# Side-chain changes in an antibody Fv against an archaeal Roadblock/LAMTOR2 domain-containing protein

Target sequence: MADFAAIESILSEIERNEGVQNCVLVSLAGSFLAGTAPKGVYVDTFASMFAVVIGSADTVAAELKEGLHSVVISTSGGKCLVVRTGRKTVLALRLPASADPGKVEAAIEKYIPRIEESL

Starting Fv, with the heavy chain (HC) and light chain (LC) each numbered sequentially: VH: EVQLVESGGGLVQPGGSLRLSCAASGFTFSDYQMHWVRQATGKGLEWVSGINEGGRTKYPDSVKGRFTISRENAKNSLYLQMNSLRAGDTAVYYCARLYFDIYHGYFAMDVWGQGTTVTVSS VL: DIQMTQSPSTLSASVGDRVTITCRASQSILFYLAWYQQKPGKAPKLLIYKVNILQSGVPSRFSGSGSGTEFTLTISSLQPDDFATYYCKQGYPGYTFGQGTKVEIK

Here is the predicted structure of the unmutated complex.
Amino acid sequence: MADFAAIESILSEIERNEGVQNCVLVSLAGSFLAGTAPKGVYVDTFASMFAVVIGSADTVAAELKEGLHSVVISTSGGKCLVVRTGRKTVLALRLPASADPGKVEAAIEKYIPRIEESL
Amino acid sequence: EVQLVESGGGLVQPGGSLRLSCAASGFTFSDYQMHWVRQATGKGLEWVSGINEGGRTKYPDSVKGRFTISRENAKNSLYLQMNSLRAGDTAVYYCARLYFDIYHGYFAMDVWGQGTTVTVSS
Amino acid sequence: DIQMTQSPSTLSASVGDRVTITCRASQSILFYLAWYQQKPGKAPKLLIYKVNILQSGVPSRFSGSGSGTEFTLTISSLQPDDFATYYCKQGYPGYTFGQGTKVEIK
Repeated sequence: MADFAAIESILSEIERNEGVQNCVLVSLAGSFLAGTAPKGVYVDTFASMFAVVIGSADTVAAELKEGLHSVVISTSGGKCLVVRTGRKTVLALRLPASADPGKVEAAIEKYIPRIEESL
Repeated sequence: EVQLVESGGGLVQPGGSLRLSCAASGFTFSDYQMHWVRQATGKGLEWVSGINEGGRTKYPDSVKGRFTISRENAKNSLYLQMNSLRAGDTAVYYCARLYFDIYHGYFAMDVWGQGTTVTVSS
Repeated sequence: DIQMTQSPSTLSASVGDRVTITCRASQSILFYLAWYQQKPGKAPKLLIYKVNILQSGVPSRFSGSGSGTEFTLTISSLQPDDFATYYCKQGYPGYTFGQGTKVEIK
């Protein structure tokens, strides 16, 4: 049985420790499960789009006969790092423009098993 | 075959309470958001509440604080606890499944129950 | 809150007619627009979502169009099964239904 209170605590920890502005945990059914969204967005539609993004990226990786590691979305205001967090969930992280997404991806690896165990 | 069957409607006095149920079958209930939508006689549809598969709930201002949505995944059941009922809550109450089309990025209420009638009257 | 206004409220038509129903949002809802059909005594049935995507099993005579604040449902050749009330619904943010359009036999 999923422990979303524990998951919220883990996401808060990532935000505090790893230079992440927001974490959003999303189901592959598009539902916002845990975390925070940037100011000015409607969290349910914002979160649901990361399920679409990762699904499309998985297809690209499959066509290349490779495994998907992550997706990076670069915008004029910063970056979003999107990773899978198990079979049915996706974690999206809002980063400042100065952030190195590869370093953030490496830094959050230790949190992924903890999120999965709480699912 | 996907089905939703509501129950628990009835006649109740203002200020009273009533609990609605929705029994789901034919799909993996725990994978979907579930919603309640109501319709007063001769009126349009009004969204009343939603709960996602993670247990997060939402309510419009008209029922917030009075209605509580919940789910029991082991029983494939959705509930609506309605307290402090008013004449304006008189309606047919439908449960609906919210489906996410991942290819189009859209949530849609694709399956509805038949409805259960709540009448709030002295 | 986003308000959804449909026009007309009631429409009289004959079998074979082209029927057009409009839905206007009080602010932009992007593409978060769906259409539902409801017959008396029955639950609503999803027809179209994301403006123009037909739900499985919906006949191709139904189509949707529009963007932003103005949206249209079209029935290209009205059939006896199409006499019903039609509702638009927005999903950005929350969920708000239009007041409905009743399509009646002339």

Every structure and binding effect described here was computed, and none was measured.

## HC R to E at position 56

HC R56, in CDR-H2, formed a salt bridge with target E8, lay against target F32 and L33, and hydrogen-bonded to the L33 backbone. The binder bearing E here was predicted to stick to the target far worse than the running best, which was still the starting design.

No reliable binding pose emerged. The change probably replaced an attraction to E8 with repulsion between like charges. R56 stayed.

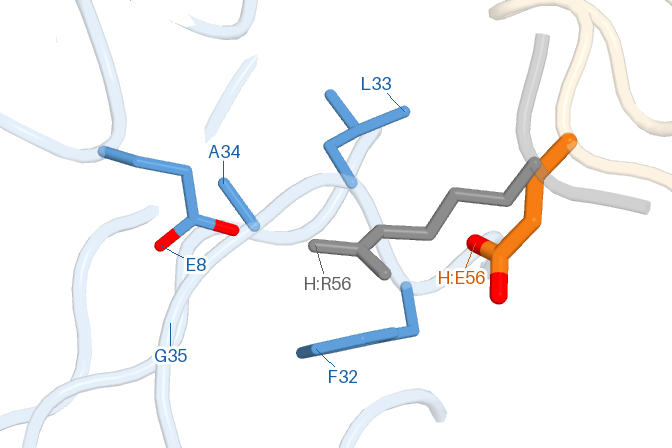
HC R to E at position 56 with target E8, F32, L33, A34 and G35, showing the old side chain in gray, the new one in orange and target residues in blue. Here and below, any dashes link polar atoms that lie close in one sampled model; the text counts only contacts that most of the models share.

## HC G to S at position 105

HC G105, in CDR-H3, only grazed M49 and V52 on a target helix. The S variant's computed binding was far weaker than that of the running best.

The variant could not be placed on the target with confidence. There may have been no room for a side chain, or the loop may have needed a backbone shape that favors glycine. G105 was retained.

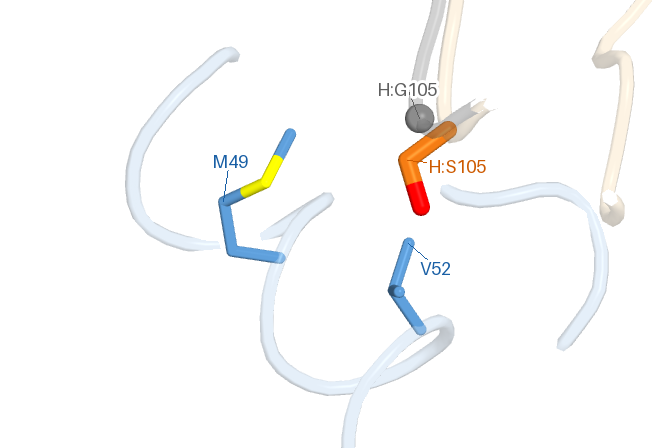
HC G to S at position 105, overlaid on the earlier design's pose, with target M49 and V52.

## HC G to I at position 54

HC G54, in CDR-H2, made only faint contact with target F4 and L33. With I in its place, predicted engagement with the target remained about steady.

I54 nestled against target A2, F4, L33 and L119, while HC N52 stopped packing against target S31. The new hydrophobic contact may have been offset by that disturbance within the loop. The change was not kept.

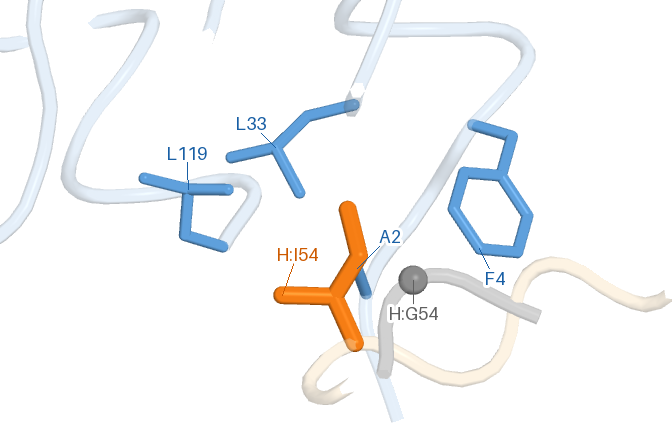
HC G to I at position 54 with target A2, F4, L33 and L119.

## HC Q to K at position 33

HC Q33, in CDR-H1, hydrogen-bonded to S31 in a target loop. The binder bearing K was predicted to hold the target far less well than the running best.

No dependable pose was found. Glutamine can both donate and accept hydrogen bonds, whereas lysine only donates, and its longer, charged side chain may have been hard to bury beside S31. Q33 stayed.

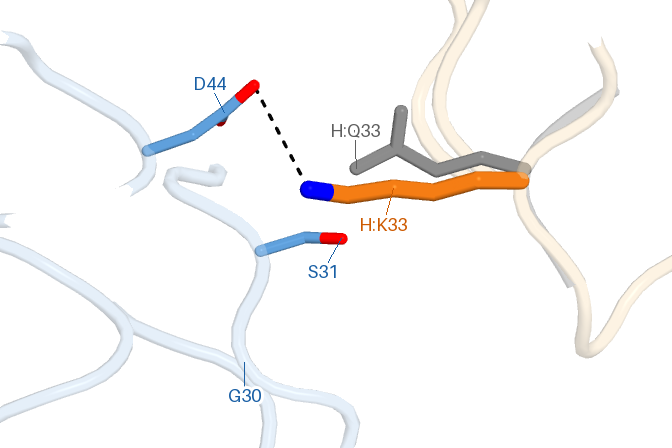
HC Q to K at position 33 with target G30, S31 and D44.

## HC G to Y at position 54

This variant returned to HC G54 and its light touch on target F4 and L33. With Y there, modelled binding was far stronger than that of the running best.

Y54 packed against target A2, F4, S27, L33 and L119, and its backbone hydrogen-bonded to the backbone of A2. Isoleucine had reached much of this patch without benefit, so hydrophobicity alone seemed insufficient. The flat ring and the added hydrogen bond probably gave a closer fit, and HC N52 kept its contacts. This variant became the running best, and Y54 was carried forward.

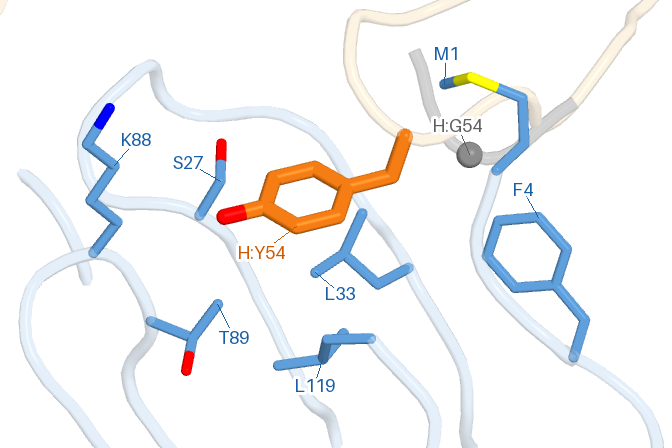
HC G to Y at position 54 with target M1, F4, S27, L33, K88, T89 and L119.

## LC P to E at position 93

LC P93, in CDR-L3, rested against Y42 in a target loop. The E variant's engagement with the target was predicted to stay roughly level with the running best.

E93 rested against Y42 too. Its methylene groups probably stood in for the proline ring, while its charge found no partner. The change was not adopted.

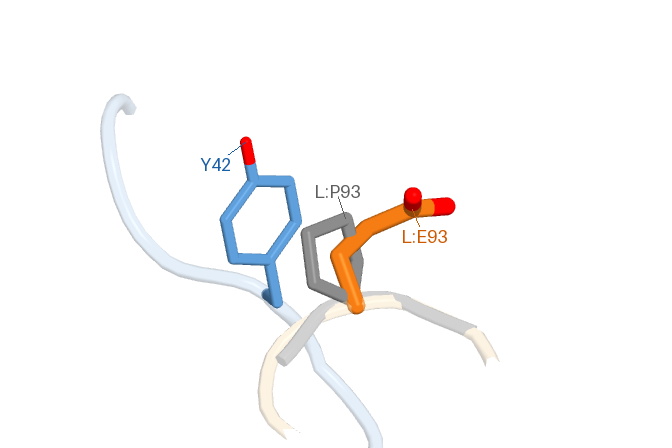
LC P to E at position 93 with target Y42.

## HC N to W at position 52

HC N52, in CDR-H2, lay against target S31 and hydrogen-bonded to the backbone of target F32. The binder bearing W was predicted to stick worse than the running best.

W52 still met S31, but the hydrogen bond was gone, and LC Y92 lost its packing against target T45. The bulky ring apparently could not replace the small amide and may have shifted the Fv on the target. N52 stayed.

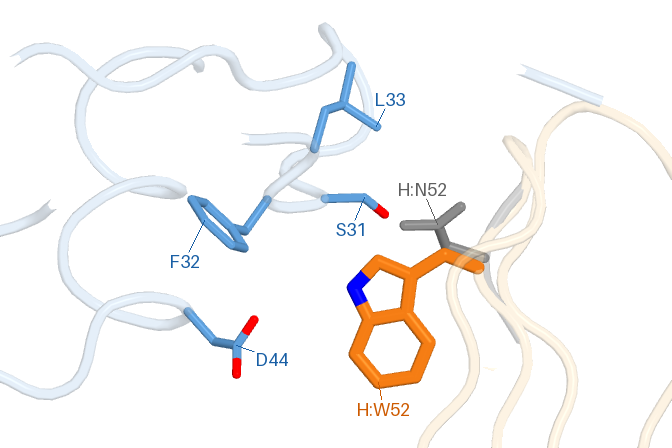
HC N to W at position 52 with target S31, F32, L33 and D44.

## LC Y to I at position 32

LC Y32, in CDR-L1, leaned on T45 in a target helix. Computed binding for the I variant was weaker than that of the running best.

I32 still reached T45, so the contacts alone did not explain the drop. A branched aliphatic side chain may have covered that surface less well than a broad ring. Y32 was retained.

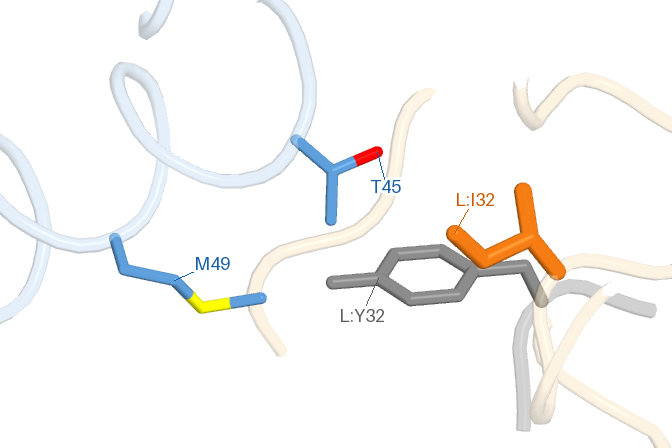
LC Y to I at position 32 with target T45 and M49.

## HC Y to W at position 54

HC Y54 sat against target A2, F4, S27, L33 and L119, with a backbone hydrogen bond to A2. With W there, predicted engagement faded relative to the running best.

W54 held on to F4, S27, L33 and L119 and reached target K88 and T89, but lost A2 and the hydrogen bond. The salt bridge from HC D31 to K88 also disappeared, as did the packing of HC F107 against target S48. The larger ring probably overfilled the site and displaced its neighbors. Y54 stayed.

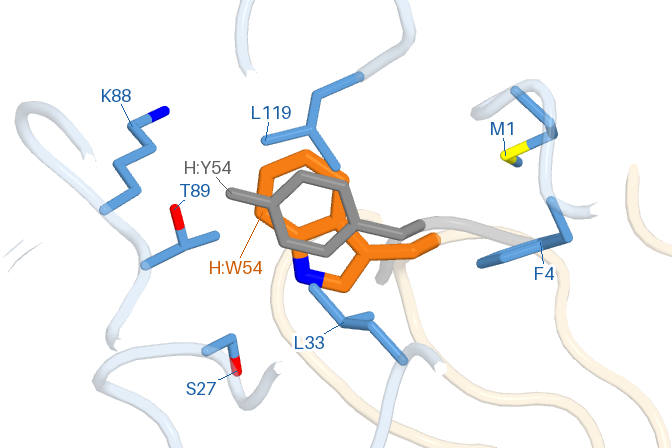
HC Y to W at position 54 with target M1, F4, S27, L33, K88, T89 and L119.

## LC P to G at position 93

LC P93, lying against target Y42, was next changed to G. The binder bearing this change was predicted to stick better than the running best.

G93 itself only brushed Y42, but LC I2, in the framework, now packed against that ring. LC Y92 gained a backbone hydrogen bond to target T45, and HC K58 packed against target D44, although HC I102 lost its packing against target V52. Since glutamate had made little difference, the gain probably came from glycine's small size and flexibility, which let nearby residues settle closer. This variant became the running best, carrying both HC Y54 and LC G93.

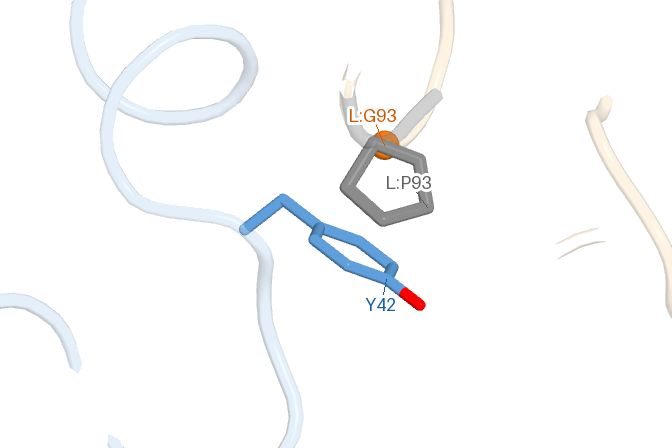
LC P to G at position 93 with target Y42.

## LC Y to V at position 32

LC Y32 still leaned on target T45 in the running best. The V variant's modelled binding was weaker.

V32 made no persistent contact with the target and was probably too short to reach it. Together with the isoleucine result, this suggested that the position needed both the reach and the breadth of a ring. Y32 stayed.

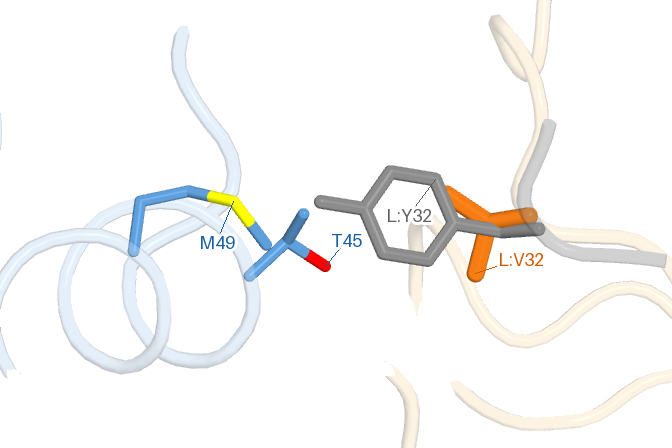
LC Y to V at position 32 with target T45 and M49.

## HC I to V at position 102

HC I102, in CDR-H3, packed against A51 on a target helix. With V there, predicted engagement held about steady against the running best.

V102 only skimmed target A51 and V52. Loosening the contact cost little, suggesting that it contributed little to begin with. The change was not kept.

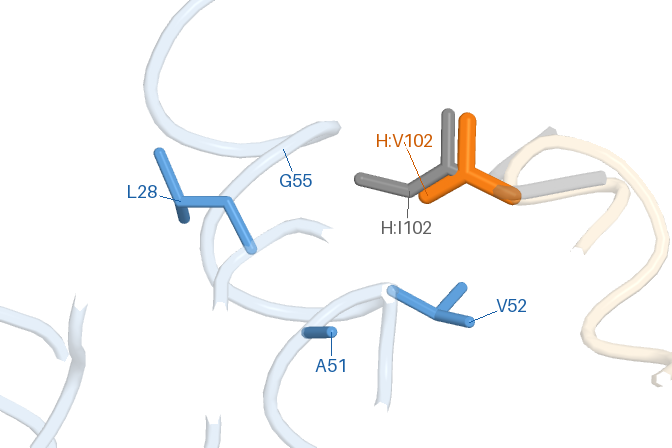
HC I to V at position 102 with target L28, A51, V52 and G55.

## HC R to W at position 56

In the running best, HC R56 lay against target F4, F32 and L33, formed a salt bridge with E8 and hydrogen-bonded to the L33 backbone. The binder bearing W was predicted to hold the target less well.

W56 packed against F4 and F32 but lost E8 and L33. Aromatic packing apparently could not make up for arginine's polar bonds. The penalty was milder than with glutamate, perhaps because tryptophan brought no opposing charge. R56 stayed.

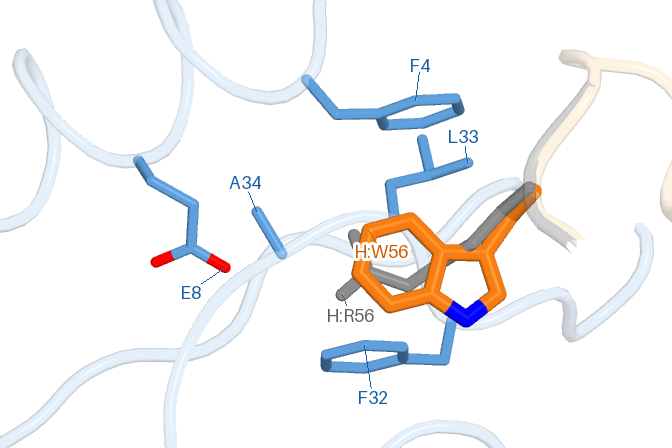
HC R to W at position 56 with target F4, E8, F32, L33 and A34.

## HC G to E at position 105

HC G105 made only glancing contact with target V52 in the running best. The E variant's computed binding was far weaker.

As with serine, no trustworthy pose emerged. Because even that small, neutral residue had fared so poorly, limited space or backbone geometry seemed a likelier cause than charge alone. G105 was retained.

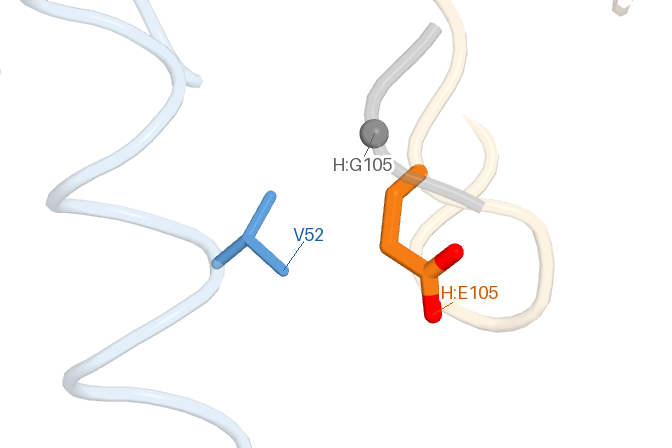
HC G to E at position 105, overlaid on the earlier design's pose, with target V52.

## HC K to N at position 58

HC K58, in CDR-H2, lay against target D44 and formed a salt bridge with it. The N variant's engagement was predicted to remain about level with the running best.

N58 hardly reached D44, and the salt bridge was gone. That pairing may have been worth little once the cost of removing water from both charges was paid. The change was not adopted.

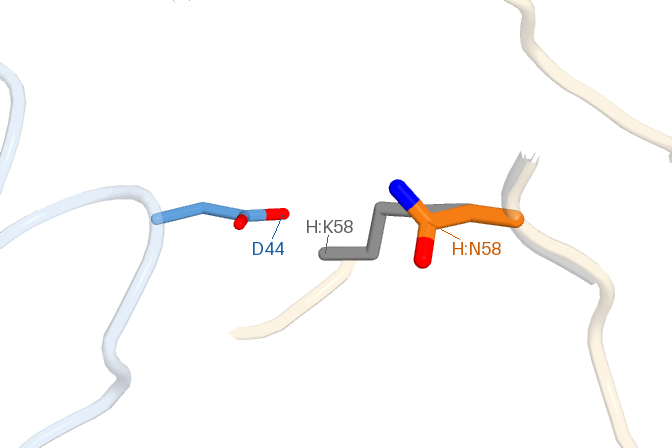
HC K to N at position 58 with target D44.

## HC I to G at position 102

HC I102, resting against target A51, was changed to G, which removed the side chain entirely. The binder bearing G was predicted to stick about as well as the running best.

G102 only grazed target V52, while HC F100 picked up packing against A51 and may have compensated. As with valine, the size of this side chain seemed to matter little. I102 stayed.

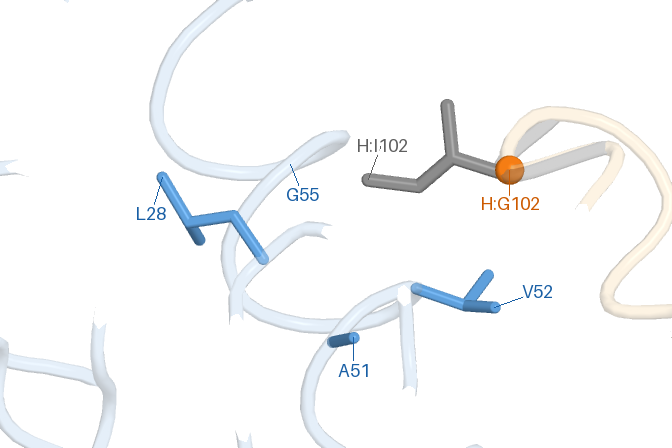
HC I to G at position 102 with target L28, A51, V52 and G55.

## The best design and what the target favored

The best design combined HC G to Y at position 54 with LC P to G at position 93. It was predicted to bind far better than the starting Fv, with a confidently modelled interface.

Final sequence: VH: EVQLVESGGGLVQPGGSLRLSCAASGFTFSDYQMHWVRQATGKGLEWVSGINEYGRTKYPDSVKGRFTISRENAKNSLYLQMNSLRAGDTAVYYCARLYFDIYHGYFAMDVWGQGTTVTVSS VL: DIQMTQSPSTLSASVGDRVTITCRASQSILFYLAWYQQKPGKAPKLLIYKVNILQSGVPSRFSGSGSGTEFTLTISSLQPDDFATYYCKQGYGGYTFGQGTKVEIK

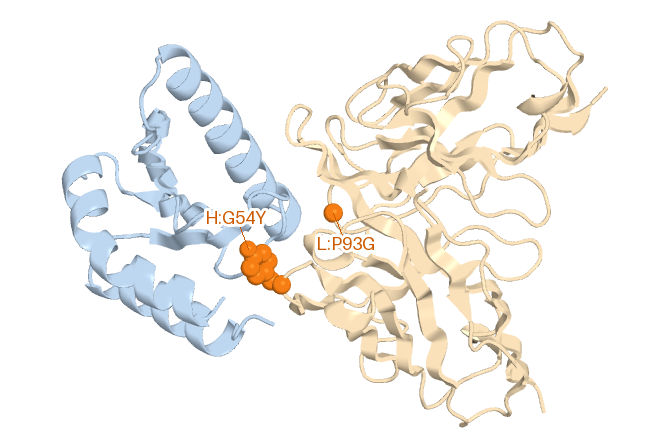
The whole final complex, with the target in pale blue, the binder in pale orange and the side chains that differ from the start as orange spheres.

The predictions favored an interface anchored by CDR-H2. HC position 54 did best with tyrosine, which covered the largely hydrophobic patch of target A2, F4, S27, L33 and L119. Isoleucine added nothing over glycine, and tryptophan fell short of tyrosine. HC position 56 favored arginine, long and positive, to pair with target E8 while lying against F4, F32 and L33. Around target S31, the predictions favored the neutral amides of HC Q33 and N52.

On the light chain, they favored the aromatic ring of Y32 against target T45, and glycine at position 93 near target Y42. HC E53, F100 and F107 and LC Y92 also contacted the target but were never varied, so their preferences remained untested. HC positions 58 and 102 tolerated smaller residues without gain.

The predictions argued most strongly against a negative charge at HC 56, lysine at HC 33 and added side chains at HC 105. They also disfavored tryptophan at HC 52 or 56 and branched aliphatic residues at LC 32.